# Designing a minibinder against a STAS domain protein

The target is a STAS domain-containing protein from a PVC group bacterium, possibly one domain of it: MGSGNNDNLTAAYIDQTAVIRVEGRGSFKVSPPMKQFIHQVIDQKTASRIWIDMSDCTGMDSTFMGVVAGLACLIKSKPDYSFKLINLSDKNKKLLVTLGVDRVVDFSMSATSEERAVMTHEATGAQTLEPDFANKLESAKTTLEAHETLVDINPDNFNKFKSVLEFLQDDVRNLSHE

The starting binder has 70 residues: MLSKEEKAEKEIEEARELAKEIVKKHNSFFDILEKMDEVAEEKGYDSDVIDFFEYEILNVMFEKYEEKNQ

In silico complex, binder last:
Amino acid sequence: MGSGNNDNLTAAYIDQTAVIRVEGRGSFKVSPPMKQFIHQVIDQKTASRIWIDMSDCTGMDSTFMGVVAGLACLIKSKPDYSFKLINLSDKNKKLLVTLGVDRVVDFSMSATSEERAVMTHEATGAQTLEPDFANKLESAKTTLEAHETLVDINPDNFNKFKSVLEFLQDDVRNLSHE
Amino acid sequence: MLSKEEKAEKEIEEARELAKEIVKKHNSFFDILEKMDEVAEEKGYDSDVIDFFEYEILNVMFEKYEEKNQ
């Protein structure tokens, strides 16, 4: 039913780096499993360097960017961890700039020597990060939290998203009582 | 046969009208997002058209929010 969609999120460990690769759009559908995986990396201490590889990412919605911003803020408070977007296109940088996310997340647009060196290593633990479409409450909570984060990092986003925030708060409330 | 520019213009106008229909029929932002995604896939919209589609949905939702608060 969504089978014509080429959007995909994969993760692997490469030279002590957790690398999440985005193919197609980074969207509200893939944001919850991305968030869950990165939290697991931190909680289980399986890597201290975390990259999102954007080389095949064609675009992002506001939920995905809000989750990235929230992860960036979370990881900034943790001195043993680092978080970065790599291979960011001009288009995707402009999307981040529009919402102010570029000011809170580290990124590179052209592969650095470190990035090239790390990526020559063999990947281990490769997996697809599958959306759980049955868990609407978790997805709605992730979406709400993402938009709250976008407003927190840039107050100018409030005018863009105040209607969205009110509807999402209702969504979460309604799904919590079902 | 439509040029790339003519196809993009047609899809932009289509997305604008579909945004109105989706927001009218749904009271949940998450349901609106799911429907937007479903429609974009069915229509084969590229990422630039999907960006516009989301933007237009937000505009229509803002209008609906203003009506609700009056």

The site includes a helical face of the target running from Asn159 to Asp171, with Lys136, Ser139 and Thr143 nearby. It continues across loops bearing Arg25, Phe28, Lys29 and Asp61 to the helical Lys91. The binder meets it mainly with its second and third helices.

Structures and effects here are model predictions, with no binding measured. Each mutant is compared with its parent, the best design up to that point.

## Leu33Phe and Glu66Asp

What follows from a larger hydrophobic residue in helix 2 and a shorter acid in helix 3? The mutant ranks worse and is dropped. Binder Phe33 meets target Phe28 just as leucine does, while Asp66 loses a faint contact with target Lys162. Despite some new packing elsewhere, binder Ser28 loses its hydrogen bond to target Asp171, and binder Glu34 its salt bridge to target Lys136. The ring may shift the helix, though neither mutation is tested alone.

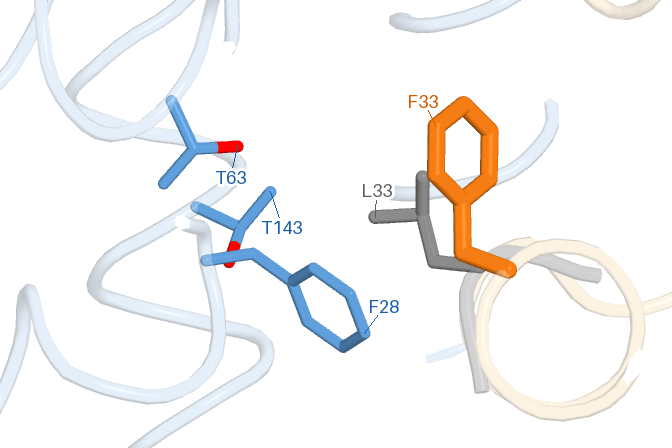
Leu33Phe near target Phe28, Thr63 and Thr143, with the old side chain gray, the new one orange and target residues blue. These views use one predicted model apiece and draw its polar contacts as dashes; only those that persist from model to model count as bonds in the text.

## Phe29Gly and Asp48Ala

How does the binder fare with smaller residues in helices 2 and 3? Computed binding goes down, so the parent stays. Binder Gly29 keeps the backbone hydrogen bond to target Asp171, but has no ring to cover target Thr143, Val164 and Leu168. Binder Ala48 cannot form the aspartate's salt bridge with target Lys91. Either loss could account for the result.

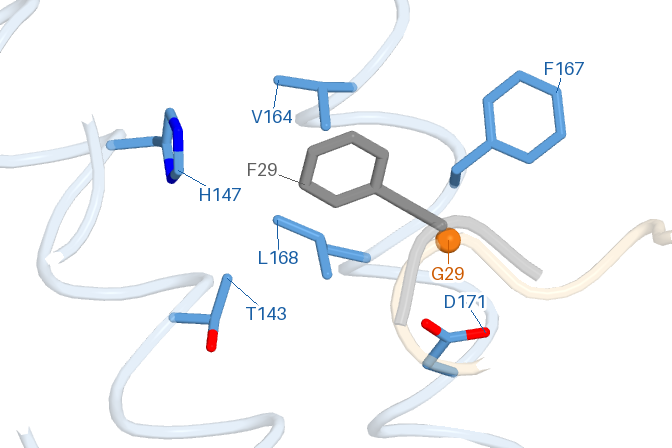
Phe29Gly among target Thr143, Val164, Phe167, Leu168 and Asp171.

## Ser28His

What does histidine do in the loop before helix 2? It brings a predicted loss and is not kept. Like serine, binder His28 hydrogen-bonds to target Asp171, and it also rests against that residue. Its neighbors gain contacts too, so the contacts do not explain the outcome.

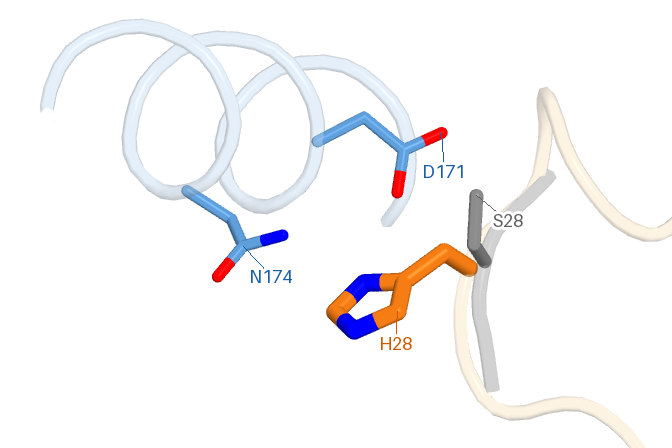
Ser28His beside target Asp171 and Asn174.

## Met61Leu

How does a branched side chain compare with a flexible one in helix 3? This mutant ranks better and becomes the parent. Binder Leu61 retains methionine's contacts with target Val164 and Phe167 and adds Ser163. Elsewhere, binder Asn69 gains a hydrogen bond to target Glu166, although binder Phe29 leaves target Thr143. Leucine may fit this largely nonpolar surface more snugly, with less flexibility to give up.

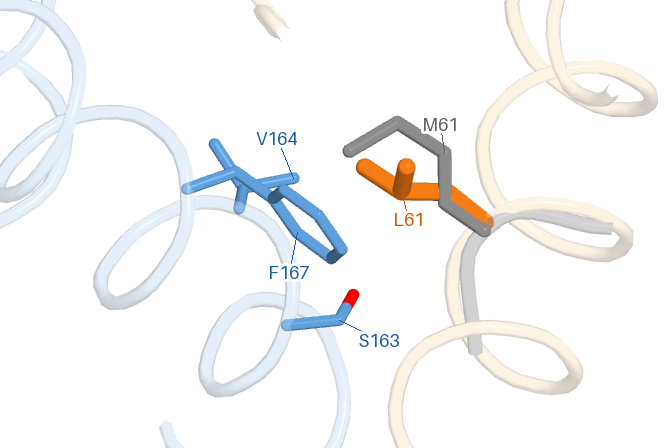
Met61Leu against target Ser163, Val164 and Phe167.

## Phe29Ile and Leu58Ile

What happens with isoleucine in both interface helices? The predicted loss is large, and both mutations are discarded. Binder Ile29 touches target Phe167, Leu168 and Asp171 but misses Val164, which binder Leu61 also loses. Binder Ile58 sits closer to target Phe161 and Val164 than leucine does, without rescuing the design. Isoleucine branches next to the backbone, which may suit these helical positions poorly.

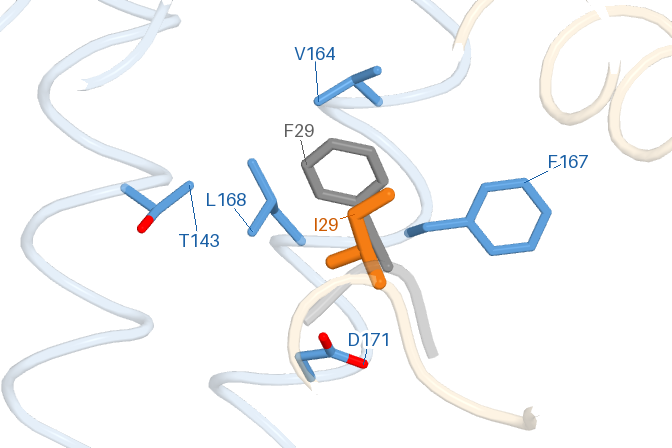
Phe29Ile with target Val164, Phe167, Leu168 and Asp171.

## Phe29Leu, Glu34Gln and Glu54His

What comes of trading a ring for leucine while replacing acids in helices 2 and 3? The mutant ranks far worse, leaving the parent in place. Binder Leu29 keeps the ring's target partners. Binder Gln34 lies against target Phe28 but, being neutral, loses the salt bridge to target Lys136. Binder His54 only grazes target Asp61 and Ser62. Packing also thins at binder Phe30, Leu61 and Tyr65, and the cost cannot be assigned to any one mutation.

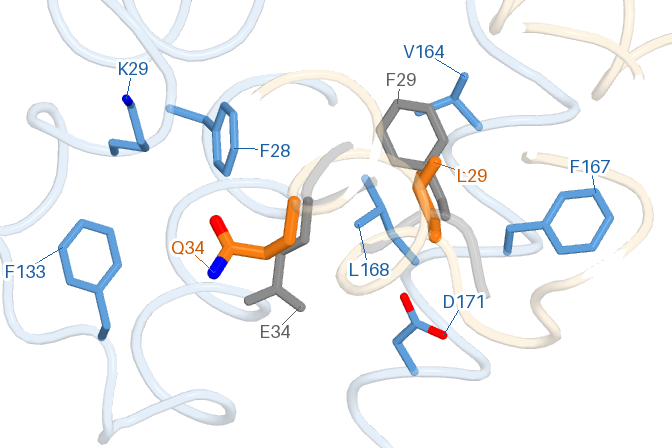
Phe29Leu and Glu34Gln near target Phe28, Val164, Phe167 and Leu168.

## Phe62Gln and Tyr65Trp

Late in helix 3, one ring becomes an amide and another grows; what is the effect? Computed binding goes up, and both mutations carry forward. Binder Gln62 trades phenylalanine's contact with target Lys162 for a hydrogen bond to target Ser163. Binder Trp65 keeps tyrosine's contacts with target Lys162, Ser163 and Glu166, extends to Phe167, and hydrogen-bonds to Glu166 as binder Asn69 lets go of it. Both plausibly suit a surface that mixes polar and nonpolar groups, but their shares are unknown.

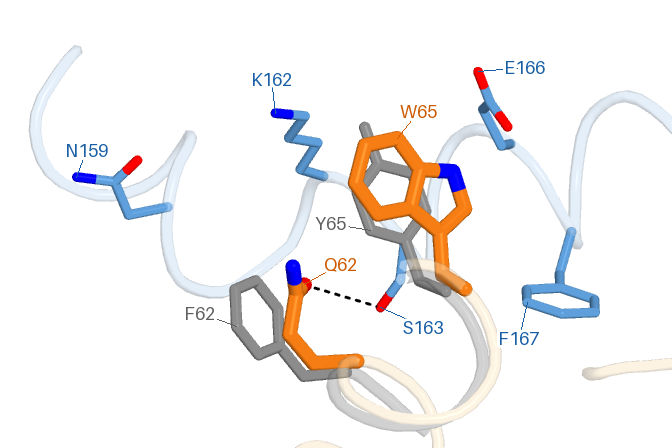
Tyr65Trp and Phe62Gln along target Lys162, Ser163, Glu166 and Phe167.

## Glu41Lys

Does reversing a charge in helix 2 matter? The ranking is essentially unchanged, and the parent stays. Binder Glu41 hydrogen-bonds to target Ser3 and lies along Gly4 and Asn5. Lysine keeps only Asn5 and comes near the like charge of target Lys29. These contacts with the target's N-terminal loop seem to count for little.

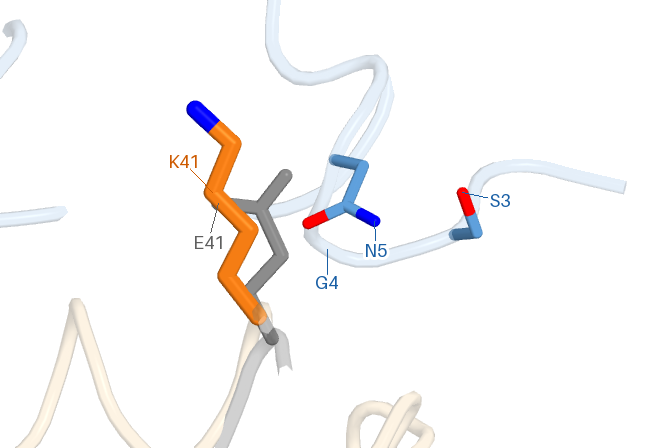
Glu41Lys beside target Ser3, Gly4 and Asn5.

## Asp51Lys, Glu54Gln and Lys68Gln

What if helix 3 has one charge reversed and two neutralized? Computed binding falls sharply, and none of these is kept. Binder Asp51 bridges target Arg25 and Lys91, whereas Lys51 finds no stable partner. Binder Gln54 loses a hydrogen bond to target Ser62, and binder Gln68 merely brushes target Phe167. Binder Ser47 also loses its backbone hydrogen bond to target Arg25. A positive charge facing basic residues is the likeliest cause, though it is not isolated.

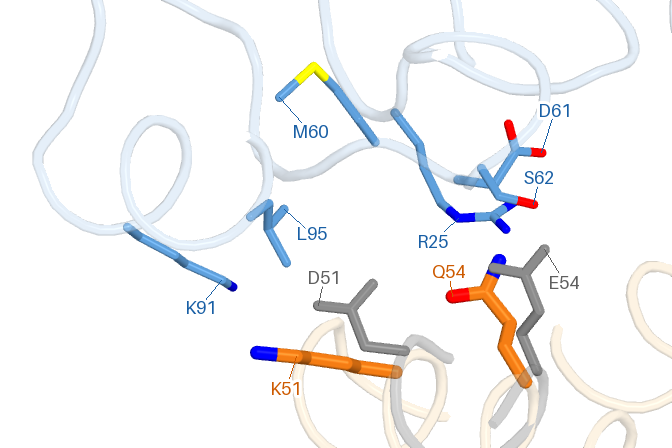
Glu54Gln and Asp51Lys near target Arg25, Asp61, Ser62 and Lys91.

## Phe29Trp and Trp65Leu

How does the design respond when helix 2 gains a tryptophan and helix 3 gives one up? It ranks far worse and is set aside. Binder Trp29 adds target Phe167 to its contacts with Val164 and Leu168. Binder Leu65 still reaches target Ser163 and Phe167, but loses Lys162 and the hydrogen bond to Glu166. The salt bridge from binder Asp31 to target Lys136 disappears too. Lost coverage at position 65, crowding at 29, or both could be responsible.

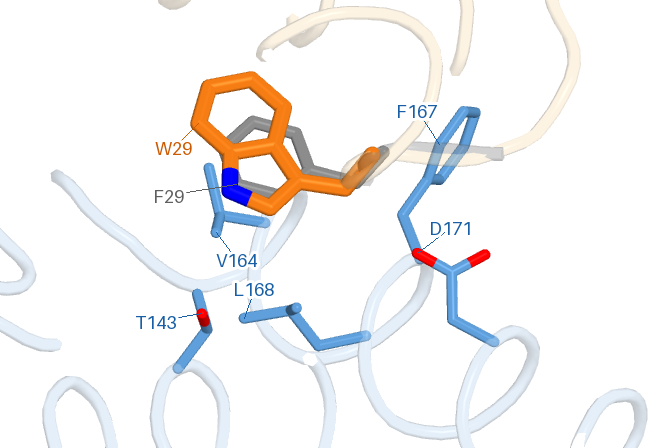
Phe29Trp among target Val164, Phe167, Leu168 and Asp171.

## Phe29Tyr, Glu41Lys and Lys68Met

What results from a hydroxyl and a charge reversal in helix 2, plus methionine near the binder's C-terminus? There is a predicted gain, and this mutant becomes the parent. Binder Tyr29 keeps target Val164, Leu168 and the backbone bond to Asp171, and adds Phe167. Binder Met68 also settles against target Phe167, a natural partner for a nonpolar chain, where lysine only grazes target Asp170. Binder Lys41 behaves as it does alone, so the gain probably comes from Tyr29, Met68 or both.

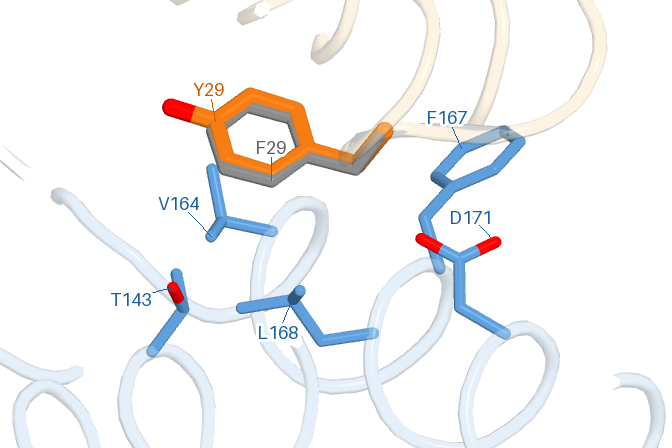
Phe29Tyr among target Val164, Phe167, Leu168 and Asp171.

## Tyr45Met and Glu54Pro

What do methionine in the loop before helix 3 and proline within that helix do? They produce a large predicted loss and are dropped. Binder Met45 gives up only a faint contact with target Ser3, and binder Pro54 hardly reaches target Arg25 or Asp61. Nearby, however, binder Ser47 loses its hydrogen bonds to target Arg25. Proline lacks the backbone NH that a helix needs, so it may distort this stretch.

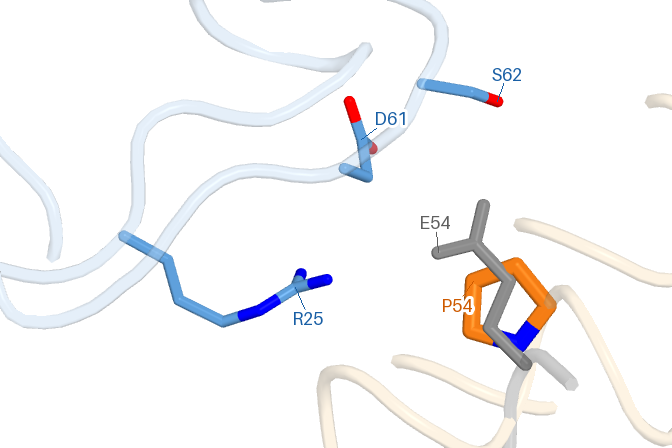
Glu54Pro near target Arg25, Asp61 and Ser62.

## Gly44Ala, Asp51His and Glu54Arg

How does alanine in that loop combine with histidine and arginine in helix 3? The mutant ranks far below the parent, which stays. Binder Ala44 loses a marginal contact with target Ser3. Binder His51 touches target Leu95 instead of bridging Arg25 and Lys91, and binder Arg54 puts positive charge beside target Arg25. Binder Ser47 loses hold of that arginine as well. As with Asp51Lys, removing the acid from this basic patch is a likely contributor.

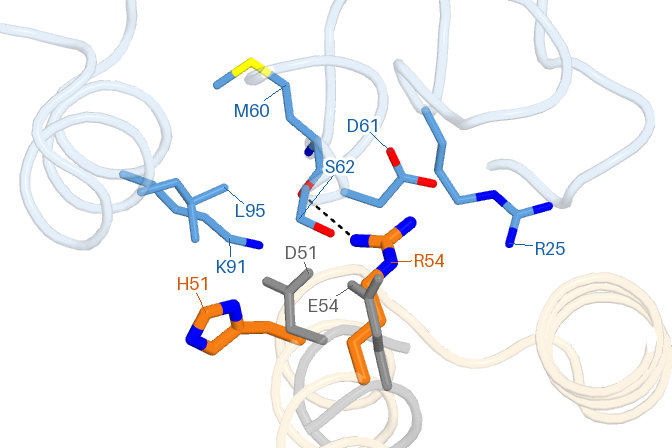
Glu54Arg and Asp51His near target Arg25, Asp61, Lys91 and Leu95.

## Glu54Leu

What happens when position 54 alone changes, to leucine? Computed binding holds about level, and the parent is retained. Binder Glu54 lies against the like-charged target Asp61, while leucine only skims Asp61 and Arg25. Relief of repulsion may offset the lost contact. The glutamate appears dispensable, so the earlier losses involving this position probably reflect the particular replacements or their companion mutations.

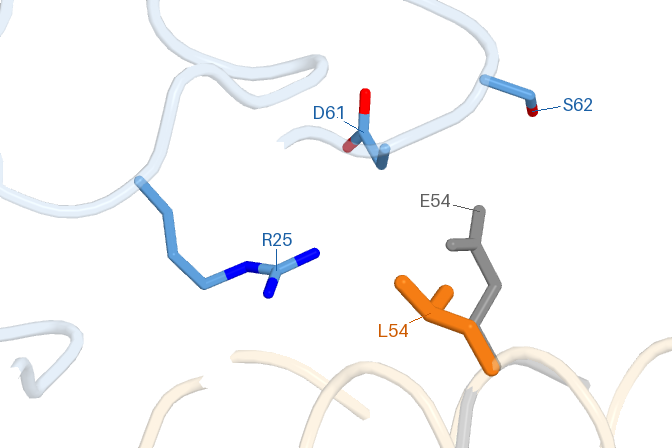
Glu54Leu near target Arg25, Asp61 and Ser62.

## Ser47Tyr

What is the effect of a large ring at the start of helix 3? The predicted loss is severe, and serine stays. Binder Ser47 hydrogen-bonds to target Arg25, Lys91 and the backbone of Thr58. Tyrosine forfeits these bonds, although it still touches Arg25 and Thr58. It spreads over the target's N-terminus, bonding to Asp7 and the backbone of Ser3. Broad contact with a probably mobile tail seems a poor substitute for a compact polar network.

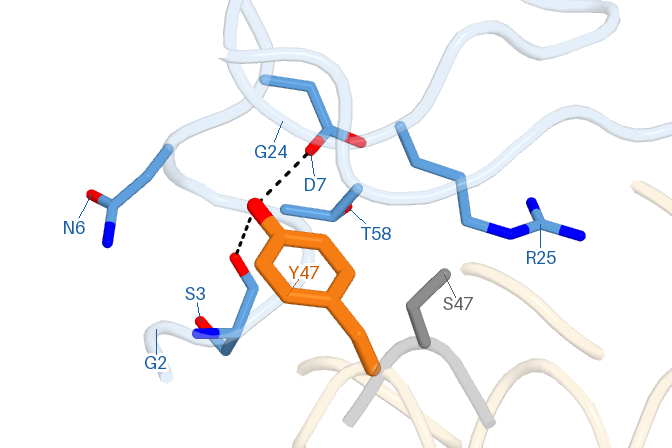
Ser47Tyr with target Ser3, Asp7, Arg25 and Thr58.

## Lys4Pro

How does proline fare early in helix 1? The mutant ranks about the same and is not adopted. Neither residue at binder position 4 has a lasting target contact, and a helix's first turn generally tolerates proline.

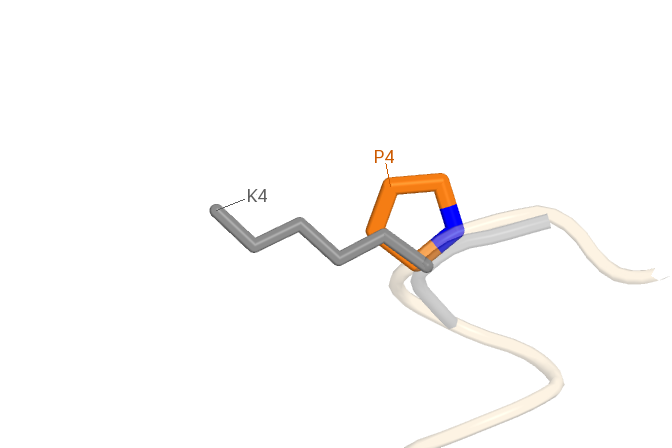
Lys4Pro, with no target residue close enough to draw.

## Leu18Ile

Does swapping leucine for its isomer in helix 1 make a difference? There is no appreciable predicted gain or loss, so leucine remains. Binder position 18 stays clear of the target either way, and isoleucine preserves its size and hydrophobicity.

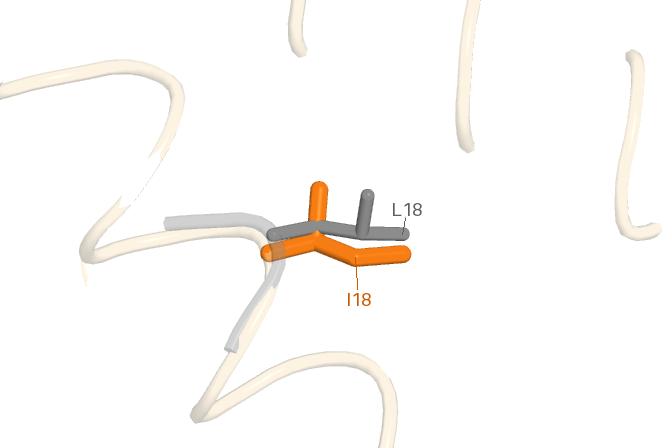
Leu18Ile, with no target residue near enough to show.

## Phe52Val

What about shrinking a hydrophobic residue in helix 3? Computed binding hardly moves, and the parent stands. Although it follows Asp51 directly, binder position 52 makes no sustained target contact with either side chain, which probably explains the tolerance.

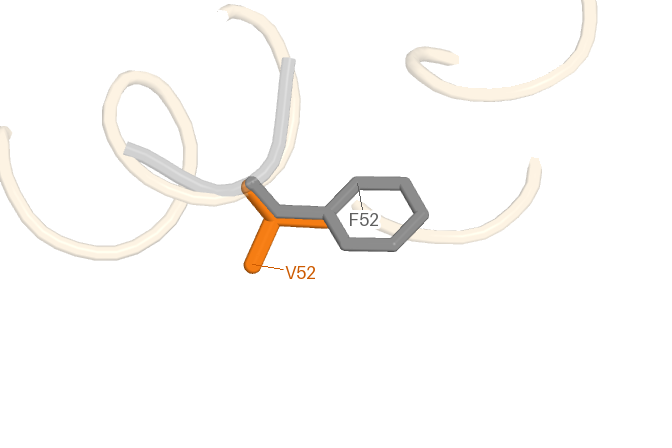
Phe52Val, with no target residue within drawing range.

## The final design

The best design carries Phe29Tyr, Glu41Lys, Met61Leu, Phe62Gln, Tyr65Trp and Lys68Met. It ranks far better than the start, and its interface is predicted with confidence.

Its sequence is: MLSKEEKAEKEIEEARELAKEIVKKHNSYFDILEKMDEVAKEKGYDSDVIDFFEYEILNVLQEKWEEMNQ

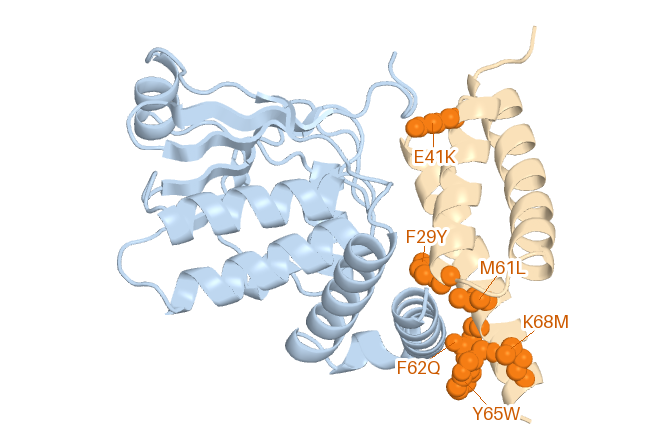
The final complex, with the target pale blue, the binder pale orange and the side chains that differ from the start as orange spheres.

## What this target wants from a binder

The predictions favor nonpolar coverage of target Val164, Phe167 and Leu168. Leucine at binder position 61 is the one gain shown in isolation. Tyr29 and Met68 join it around target Phe167, while binder Gln62 and Trp65 supply hydrogen bonds to target Ser163 and Glu166. The best-ranked designs have phenylalanine or tyrosine at 29; mutants with glycine, isoleucine, leucine or tryptophan there rank lower, though all carry other mutations.

At target Arg25 and Lys91, the predictions favor a small hydrogen-bonding serine at binder position 47, with aspartates at 48 and 51. Helix 2 completes the modelled interface: binder Phe30 and Leu33 lie against target Phe28, binder Asp31 and Glu34 pair with target Lys136, and binder Asp37 pairs with target Lys29. Binder Ser28 and the backbone at 29 and 30 hold target Asp171.

Binder positions 4, 18, 41, 52 and 54 each tolerate the single mutation tried. The predictions argue against tyrosine at 47 and histidine at 28. Less directly, they discourage positive charge facing the basic patch, proline within helix 3 and a smaller residue at 65.